The surface that this nanobody covers on thiamine biosynthesis protein ThiS, from a Candidatus Bathyarchaeota archaeon, consists mostly of strands and loops. It takes in a charged amino-terminal stretch, a hydrophobic patch and a polar loop beside that patch. All structures and binding outcomes here are computational estimates, and none has been measured.

Target sequence: MSKEERIQPVKIIIPKNEKSLRNLLKENNVLIQVKNGHRIVLMEGKSLTDLDQVIPLGKKIVVISFSVLGGG

Starting nanobody: QVQLQESGGGSVQAGGSLTLSCAASGYTDDIHIIGWFRQAPGKENEGVAAIVSRDDGTTYADSVKGRFTISRDNAKDTVYLRMNSLKPEDTAIYYCASKVLLRDGETVRIYWGQGTQVTVSS

Modelled complex:
């Protein structure tokens, strides 16, 4: 039996210039949480795991916490 | 209405293996992340492993990398956590949990299972 708990906003990142996923996550203070599996990164519904991939200007990155209650 | 039911917990000696299952139903077309959290006595809840529904992308906590494997059987809507080389430190209640990304693309709904006990003796 499962519990439905709550709806919460996710963290949305839209880069202002082209840069690596690593730098984008670092600038937004979520890199450590992504590296240790507490946050999962989506772009256009796909998970992103290659930190060195380049994220184009204006592409929406959705960061979702999986570690604990609270946070997006 | 998403439903999550864990199974497969139990007691095992250090170095042993267990496989946990999470039967999941009630998803629509929404993108979701499903996986496992654990809570040991006196410790905070920590994420263990997760899989993304759309592309089966996976992530693992550093403490379990190389020892645990998350996988999914789409035909049965079941997520598995294969746990090898178990240590006493892996003793915890393991919860299946899911975050479902709503259609606005900005909000998640969270579902939790009831938990299953894993005990690893030395």
């Amino acid at each position: 039996m499962s519990k439905e708990e709550r709806i919460q906003p996710v963290k949305i990142i839209i880069p202002k210039n082209e840069k690596s996923l690593r730098n984008l996550l670092k600038e937004n203070n979520v890199l450590i949480q992504v590296k240790n599996g507490h946050r999962i990164v989506l772009m256009e519904g796909k998970s992103l795991t290659d930190l060195d991939q380049v994220i184009p200007l204006g592409k929406k990155i959705v960061v979702i916490s999986f570690s604990v209650l609270g946070g997006g | 209405q998403v439903q999550l039911q864990e199974s497969g917990g139990g007691s095992v000696q250090a170095g042993g293996s267990l496989t946990l299952s999470c039967a999941a139903s009630g998803y629509t077309d929404d993108i979701h992340i499903i996986g496992w959290f654990r809570q040991a006595p006196g410790k905070e809840n920590e994420g263990v492993a997760a899989i993304v529904s759309r592309d089966d992308g996976t992530t693992y906590a550093d403490s379990v990398k190389g020892r645990f494997t998350i996988s999914r059987d789409n035909a049965k809507d079941t997520v598995y956590l294969r746990m090898n080389s178990l240590k006493p430190e892996d003793t915890a209640i393991y919860y299946c949990a899911s975050k479902v990304l709503l259609r606005d693309g900005e909000t998640v709904r969270i579902y939790w299972g009831q938990g299953t006990q894993v005990t690893v003796s030395s």

Numbering runs sequentially along each chain, with no antibody scheme. In the starting model, the binder's CDR3 pairs backbone to backbone with the target from Glu5 to Val10, and CDR2 meets the target loop from Gly45 to Ser47. Side chains from all three CDRs and the framework cover target Ile40, Leu42, Ile64 and Phe66. Each variant is made from, and compared with, the working design, which is initially the starting nanobody.

Changing valine 108 to serine in CDR3 gives a variant that scores about level with the working design, and it is not adopted. Serine keeps the backbone hydrogen bonding to target Gln8 but gives up valine's side-chain contacts with Gln8, Val10 and Ile64. Binder Lys99 also leaves target Phe66. The backbone pairing may matter more here than the hydrophobic contact.

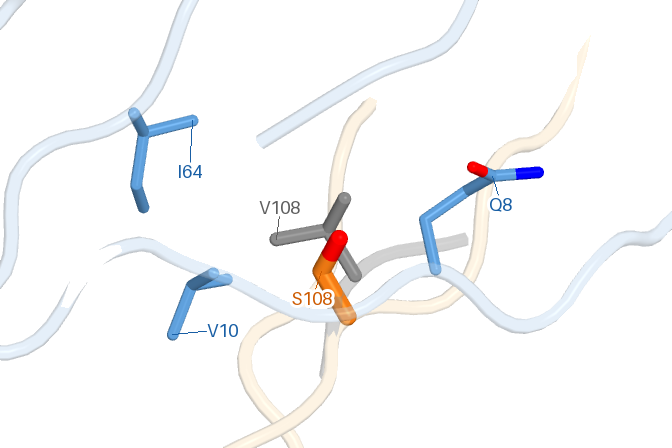
Valine 108 to serine, with the old side chain in gray, the new one in orange and target Gln8, Val10 and Ile64 in blue. Only one of the repeated predictions is pictured each time, with dashes for its possible hydrogen bonds; some don't hold up in repeat predictions, and the text doesn't count them.

With arginine 54 changed to glycine in CDR2, the design comes out behind in the prediction. Arginine rests against target Gly45, whereas the variant cannot be placed reliably on the target. Glycine removes the side chain and loosens the backbone, either of which could unsettle the loop. Arginine stays.

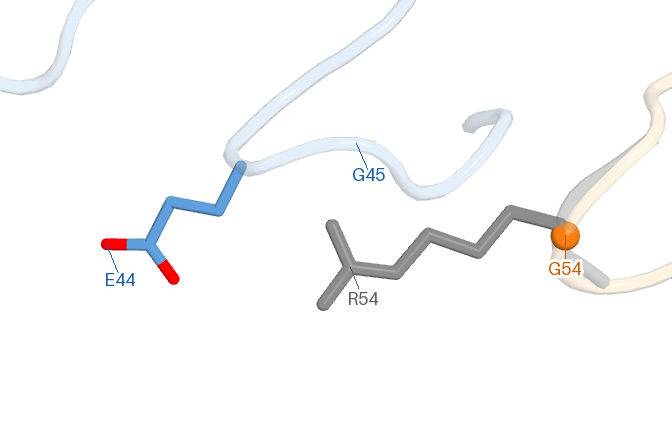
Arginine 54 to glycine, overlaid on the earlier pose, with target Glu44 and Gly45.

Replacing arginine 103 with glutamate in CDR3 yields a variant that outperforms the working design in silico and takes its place. Neither residue touches the target consistently, and elsewhere binder Lys99 and Gln114 lose contacts with target Phe66 and Met1, respectively. The contacts do not explain the gain, though the charge reversal might act indirectly.

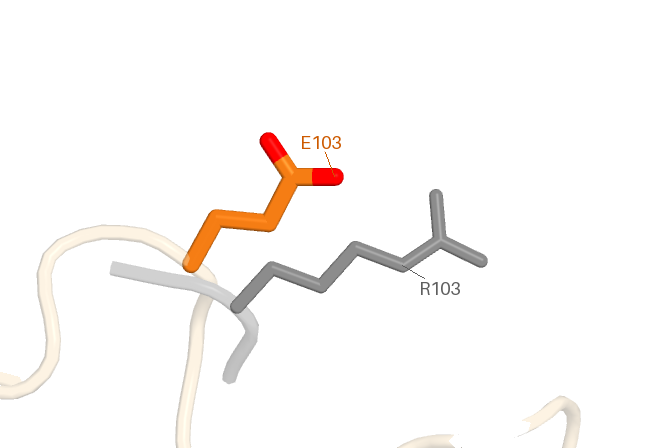
Arginine 103 to glutamate, with no target residue near enough to be drawn.

Aspartate 55 to asparagine, in CDR2, makes the nanobody more likely to bind, by the model, and is carried forward. Both residues lie against target Lys46 and hydrogen-bond to the backbone of Ser47. Asparagine trades a further hydrogen bond to Ser47 for close contact with it, and binder Lys65 gains a hydrogen bond to the backbone of target Lys35. A neutral amide may be easier to bury against this loop than a carboxylate.

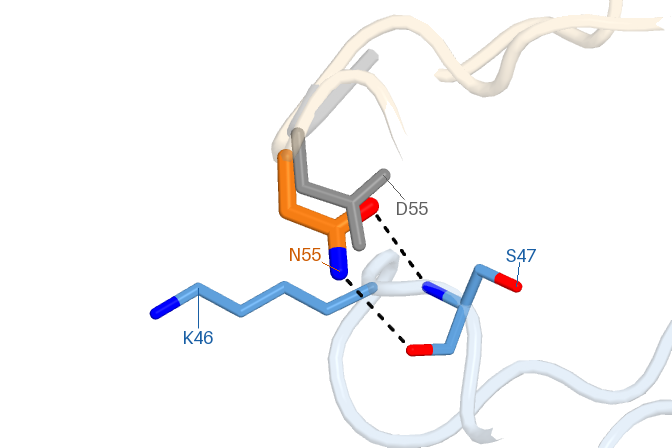
Aspartate 55 to asparagine beside target Lys46 and Ser47.

The variant with tyrosine 111 changed to asparagine, at the end of CDR3, scores far below the working design and is set aside. Tyrosine has no persistent target contact at this stage, yet without it the model finds no dependable binding arrangement. No lost side-chain contact accounts for this.

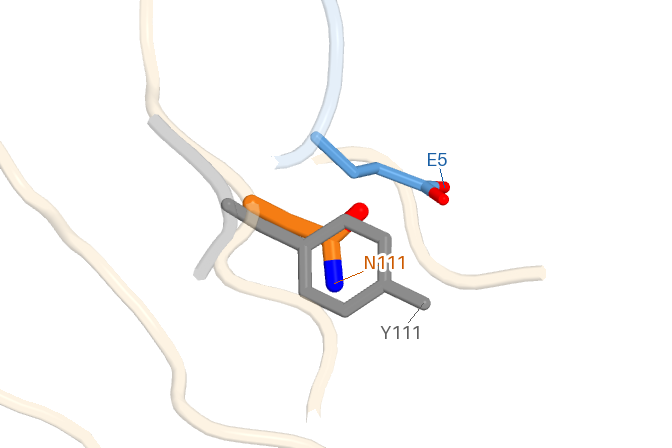
Tyrosine 111 to asparagine, overlaid on the earlier pose, near target Glu5.

Two CDR3 replacements, lysine 99 to tyrosine and threonine 107 to serine, together come out ahead in the prediction, and both enter the working design. Lysine contacts target Ile64 and hydrogen-bonds to Gln8 and the backbone of Ser65. Tyrosine forgoes those bonds and lies against Ile64 and Phe66, plausibly a better match for a hydrophobic patch. Serine only grazes target Ile7 to Val10, where threonine sat against Ile7 and Gln8. Binder Val52 also gains target Lys46, while binder Ile31 leaves target Gly45. Neither replacement can be credited alone.

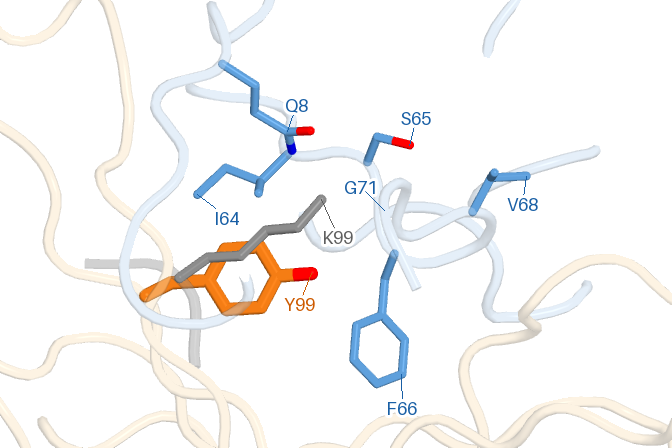
Lysine 99 to tyrosine, with target residues including Gln8, Ile64, Ser65 and Phe66.

When isoleucine 31 in CDR1 becomes threonine, the design underperforms in silico, so isoleucine is retained. Threonine reaches target Gly45, where isoleucine has no lasting contact, but binder Val52 loses target Lys46. The new contact may come at the cost of how CDR2 sits.

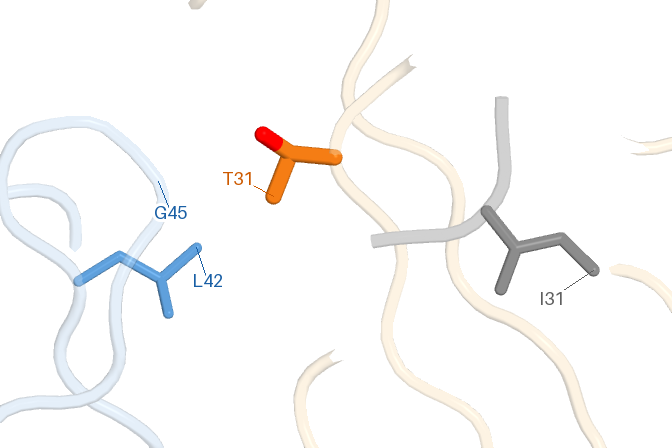
Isoleucine 31 to threonine near target Leu42 and Gly45, with the earlier binder overlaid on the new pose.

Isoleucine 110 to serine, in CDR3, leaves the nanobody much less likely to bind, by the model, and is dropped. Serine preserves the backbone pairing with target Arg6 and adds a hydrogen bond to that backbone, but loses isoleucine's contact with Gln8. Binder Ile31 and Ile33 gain target Gly45 and Phe66, respectively, and binder Val52 loses Lys46. The added bond apparently cannot substitute for a bulky nonpolar side chain bracing the paired strands.

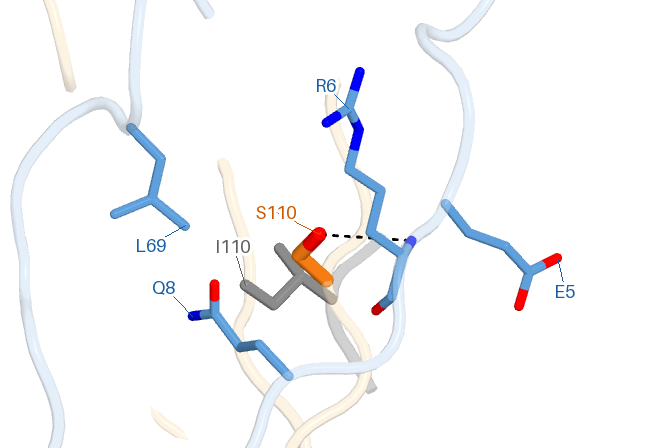
Isoleucine 110 to serine among target Glu5, Arg6, Gln8 and Leu69.

Combining isoleucine 33 to arginine in CDR1 with arginine 109 to lysine in CDR3 puts the design far behind in the prediction, and neither is kept. In the working design, Ile33 covers target Ile40 and Ile64, while Arg109 contacts Ile7 and forms a salt bridge with Glu5. The variant has no reliable placement. A charge forced into the hydrophobic patch is a plausible cause, although the lysine may contribute.

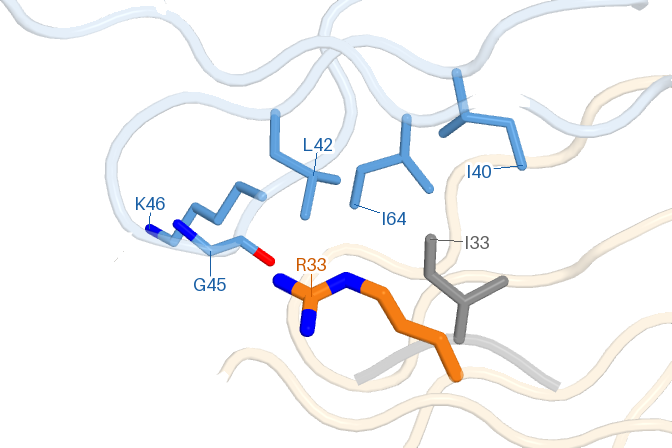
Isoleucine 33 to arginine, overlaid on the earlier pose, with target residues including Ile40, Leu42 and Ile64.

A CDR2 variant carrying valine 52 to asparagine and threonine 59 to valine scores well below the working design and is discarded. Asparagine keeps valine's contacts with target Lys46 and Ser47 and hydrogen-bonds to Ser47 and the Gly45 backbone, but loses Leu42. At position 59, valine adds target Phe66 to threonine's contacts with Gly37 and Ile40. Binder Ile33 picks up Leu42, and binder Asn55 loosens from Ser47. The new bonds may not repay burying a polar group near Leu42, but the two effects cannot be separated.

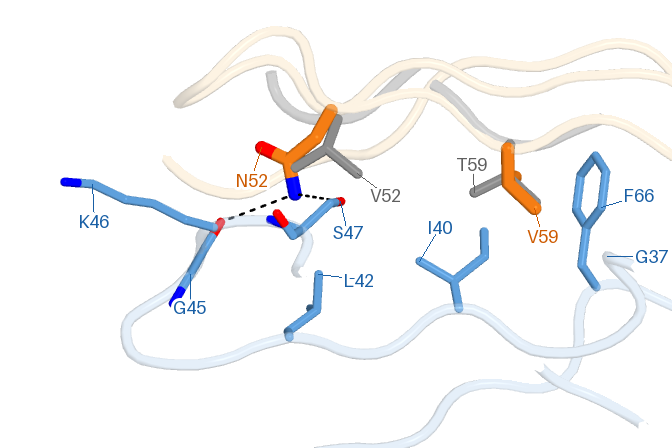
Valine 52 to asparagine and threonine 59 to valine, with target residues including Ile40, Leu42, Ser47 and Phe66.

Changing valine 52 to tyrosine on its own gives a variant that underperforms heavily in silico. Valine fits among target Leu42, Lys46 and Ser47, and with tyrosine the model no longer settles on a complex. The ring is probably too large for this CDR2 site, which keeps its valine.

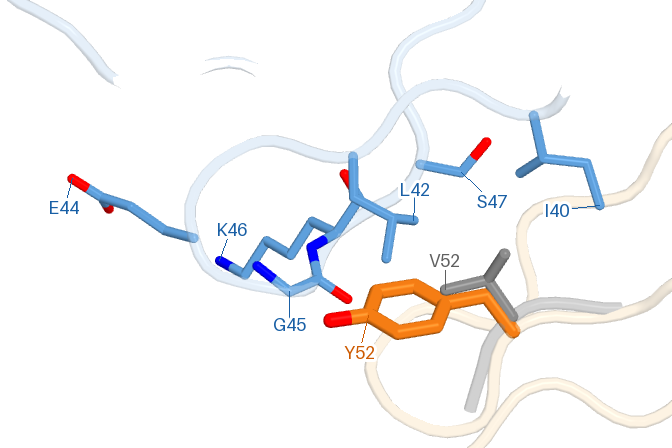
Valine 52 to tyrosine, overlaid on the earlier pose, with target residues including Leu42, Lys46 and Ser47.

Threonine 58 to asparagine in CDR2, paired with isoleucine 110 to leucine in CDR3, comes out a long way behind in the prediction, and both are rejected. Thr58 only brushes target Thr49, whereas Ile110 pairs with Arg6 and contacts Gln8. The variant's position on the target is uncertain. Since serine also fares badly at 110, isoleucine's strand-favoring branched shape may matter, though the asparagine could share the blame.

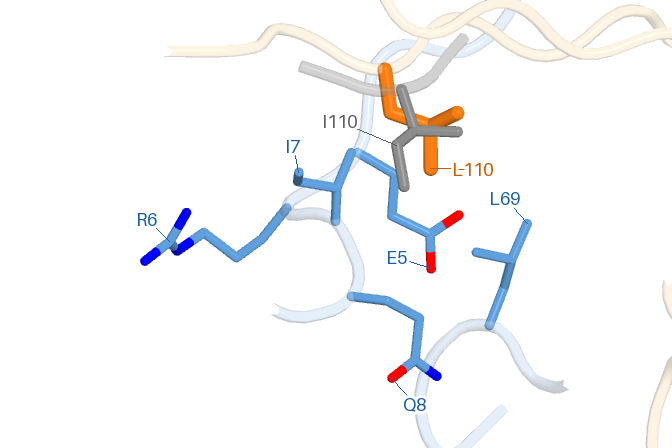
Isoleucine 110 to leucine, with target residues including Arg6, Gln8 and Leu69.

With leucine 102 changed to tryptophan in CDR3, the nanobody is less likely to bind, by the model. Leucine lightly touches target Ile7, and tryptophan finds no regular partner. The larger ring seems to add exposed bulk without adding interface, and leucine remains.

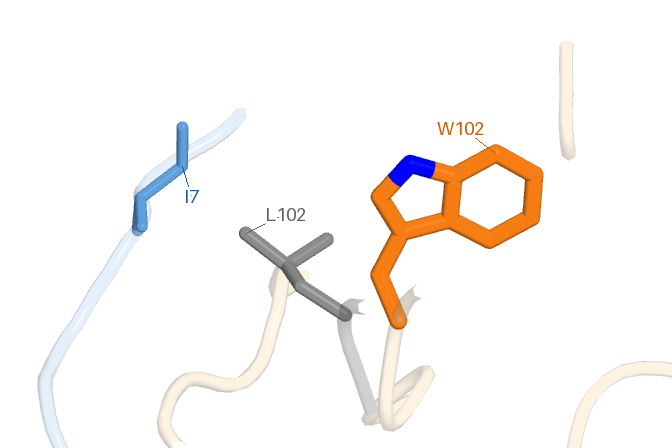
Leucine 102 to tryptophan near target Ile7.

Tyrosine 111 to asparagine, tried again in the current CDR3, scores above the working design and is adopted. Tyrosine skims target Glu4, and asparagine skims Glu4 and Glu5. The clearer changes are in the framework, where binder Gly47 gains backbone pairing with target Ser67 and binder Trp112 reaches Glu4. The same replacement scored far lower before Tyr99 and Ser107 were present, which suggests that its effect depends on the rest of the loop.

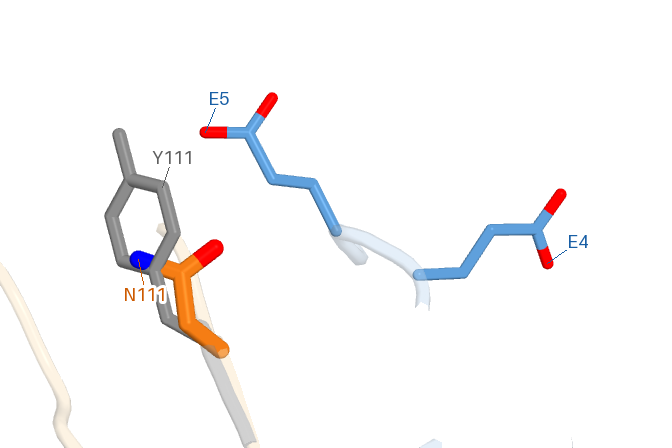
Tyrosine 111 to asparagine beside target Glu4 and Glu5.

Exchanging glutamate 106 for phenylalanine in CDR3 produces a variant that underperforms in silico and is not retained. The ring contacts target Ile12, but glutamate's backbone pairing with Val10 disappears. Binder Leu102 moves from target Ile7 to Arg6, and binder Val108 gains Pro9 and backbone pairing with Ile7. Binder Tyr99 and Asn45 lose target Phe66 and Leu69, respectively. The new hydrophobic contact appears to disturb the alignment of the strands.

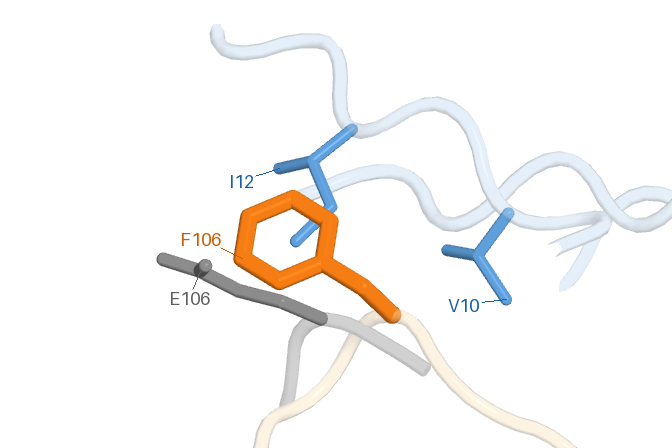
Glutamate 106 to phenylalanine with target Val10 and Ile12.

Asparagine 55 to lysine in CDR2 and tyrosine 99 to methionine in CDR3 jointly make binding far less likely, by the model, and the working design is unchanged. Asn55 holds target Lys46 and Ser47, and Tyr99 covers Ile64 and Phe66. No trustworthy complex emerges for the variant. Lysine could be repelled by Lys46, and methionine lacks a flat ring to set against the patch, so either may be responsible.

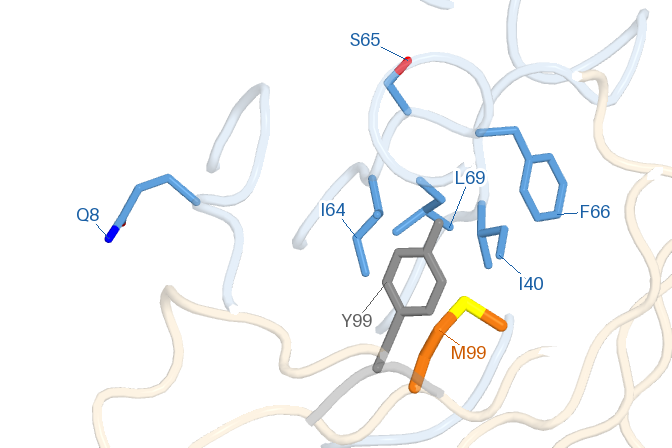
Tyrosine 99 to methionine, with target residues including Ile40, Ile64 and Phe66.

Valine 108 to isoleucine, in CDR3, scores below the working design, which keeps valine. Both residues pair with the target Gln8 backbone and contact Gln8, Val10 and Ile64. However, binder Phe37, Asn45 and Trp112 lose target Val68, Leu69 and Arg6, respectively. Given that the smaller serine was tolerated earlier, the extra carbon may crowd the site and shift the framework.

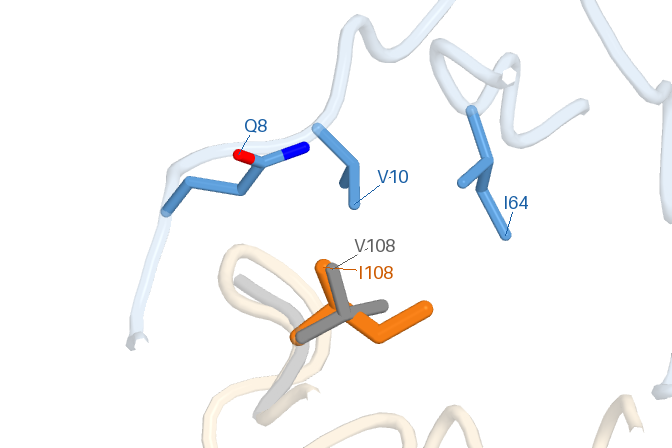
Valine 108 to isoleucine among target Gln8, Val10 and Ile64.

Reverting asparagine 55 to aspartate in CDR2 and asparagine 111 to tyrosine in CDR3 leaves the design far behind in the prediction, so both asparagines stay. Aspartate keeps the existing loop contacts and regains its extra hydrogen bond to target Ser47, while tyrosine loses asparagine's light touch on Glu4 and Glu5. Binder Phe37 gains target Ser67, but binder Asn45, Gly47 and Trp112 lose Leu69, Ser67 and Glu4, respectively. The result agrees with the earlier gain from each asparagine and may reflect poorer seating of the framework.

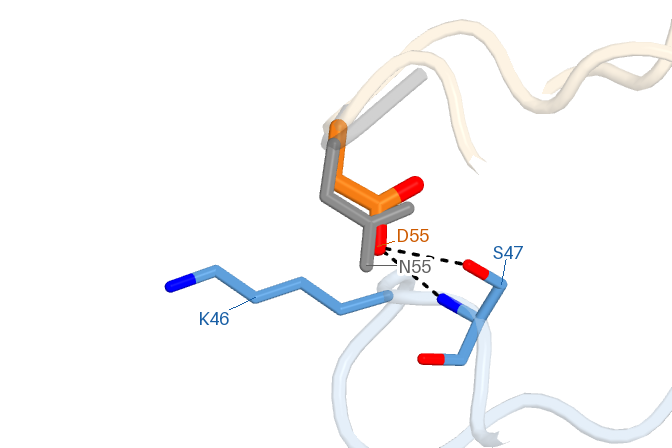
Asparagine 55 to aspartate beside target Lys46 and Ser47.

The best design overall carries Asn55, Tyr99, Glu103, Ser107 and Asn111. It comes out far ahead of the starting nanobody in the prediction, and its interface is modelled with confidence.

Final nanobody: QVQLQESGGGSVQAGGSLTLSCAASGYTDDIHIIGWFRQAPGKENEGVAAIVSRNDGTTYADSVKGRFTISRDNAKDTVYLRMNSLKPEDTAIYYCASYVLLEDGESVRINWGQGTQVTVSS

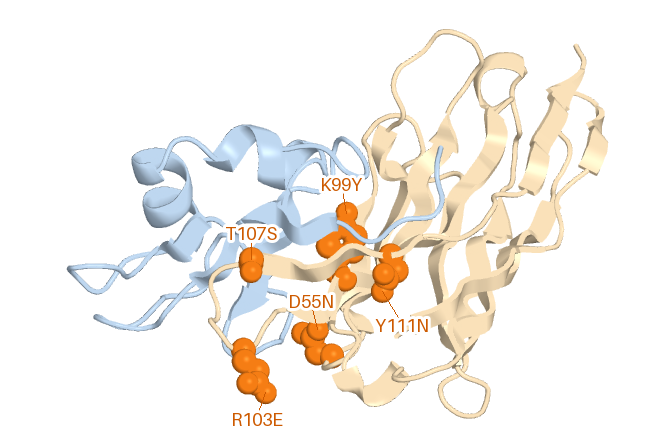
The whole final complex, with the target in pale blue, the binder in pale orange and side chains that differ from the start as orange spheres.

Against this target, the predictions favor a CDR3 that pairs through binder positions 106, 108 and 110 with the backbone of target Val10, Gln8 and Arg6. They prefer glutamate to phenylalanine at 106, nothing larger than valine at 108, and isoleucine at 110, with binder Arg109 bridging to target Glu5. The hydrophobic patch of target Ile40, Leu42, Ile64 and Phe66 is best covered by nonpolar or aromatic side chains, here binder Ile33, Phe37, Ala50, Val52 and Tyr99. At the target loop from Glu44 to Ser47, the model favors arginine at binder position 54 and a neutral amide at 55. Asparagine at 111 is favored only with Tyr99 and Ser107 present, where it accompanies framework pairing with target Ser67.

The predictions weigh against large rings at binder positions 52, 102 and 106 and, less certainly because the replacements came in pairs, against charged or polar groups at 33 and 52 and lysine at 55. An added hydrogen bond or contact is not favored when it costs existing strand pairing or nonpolar fit.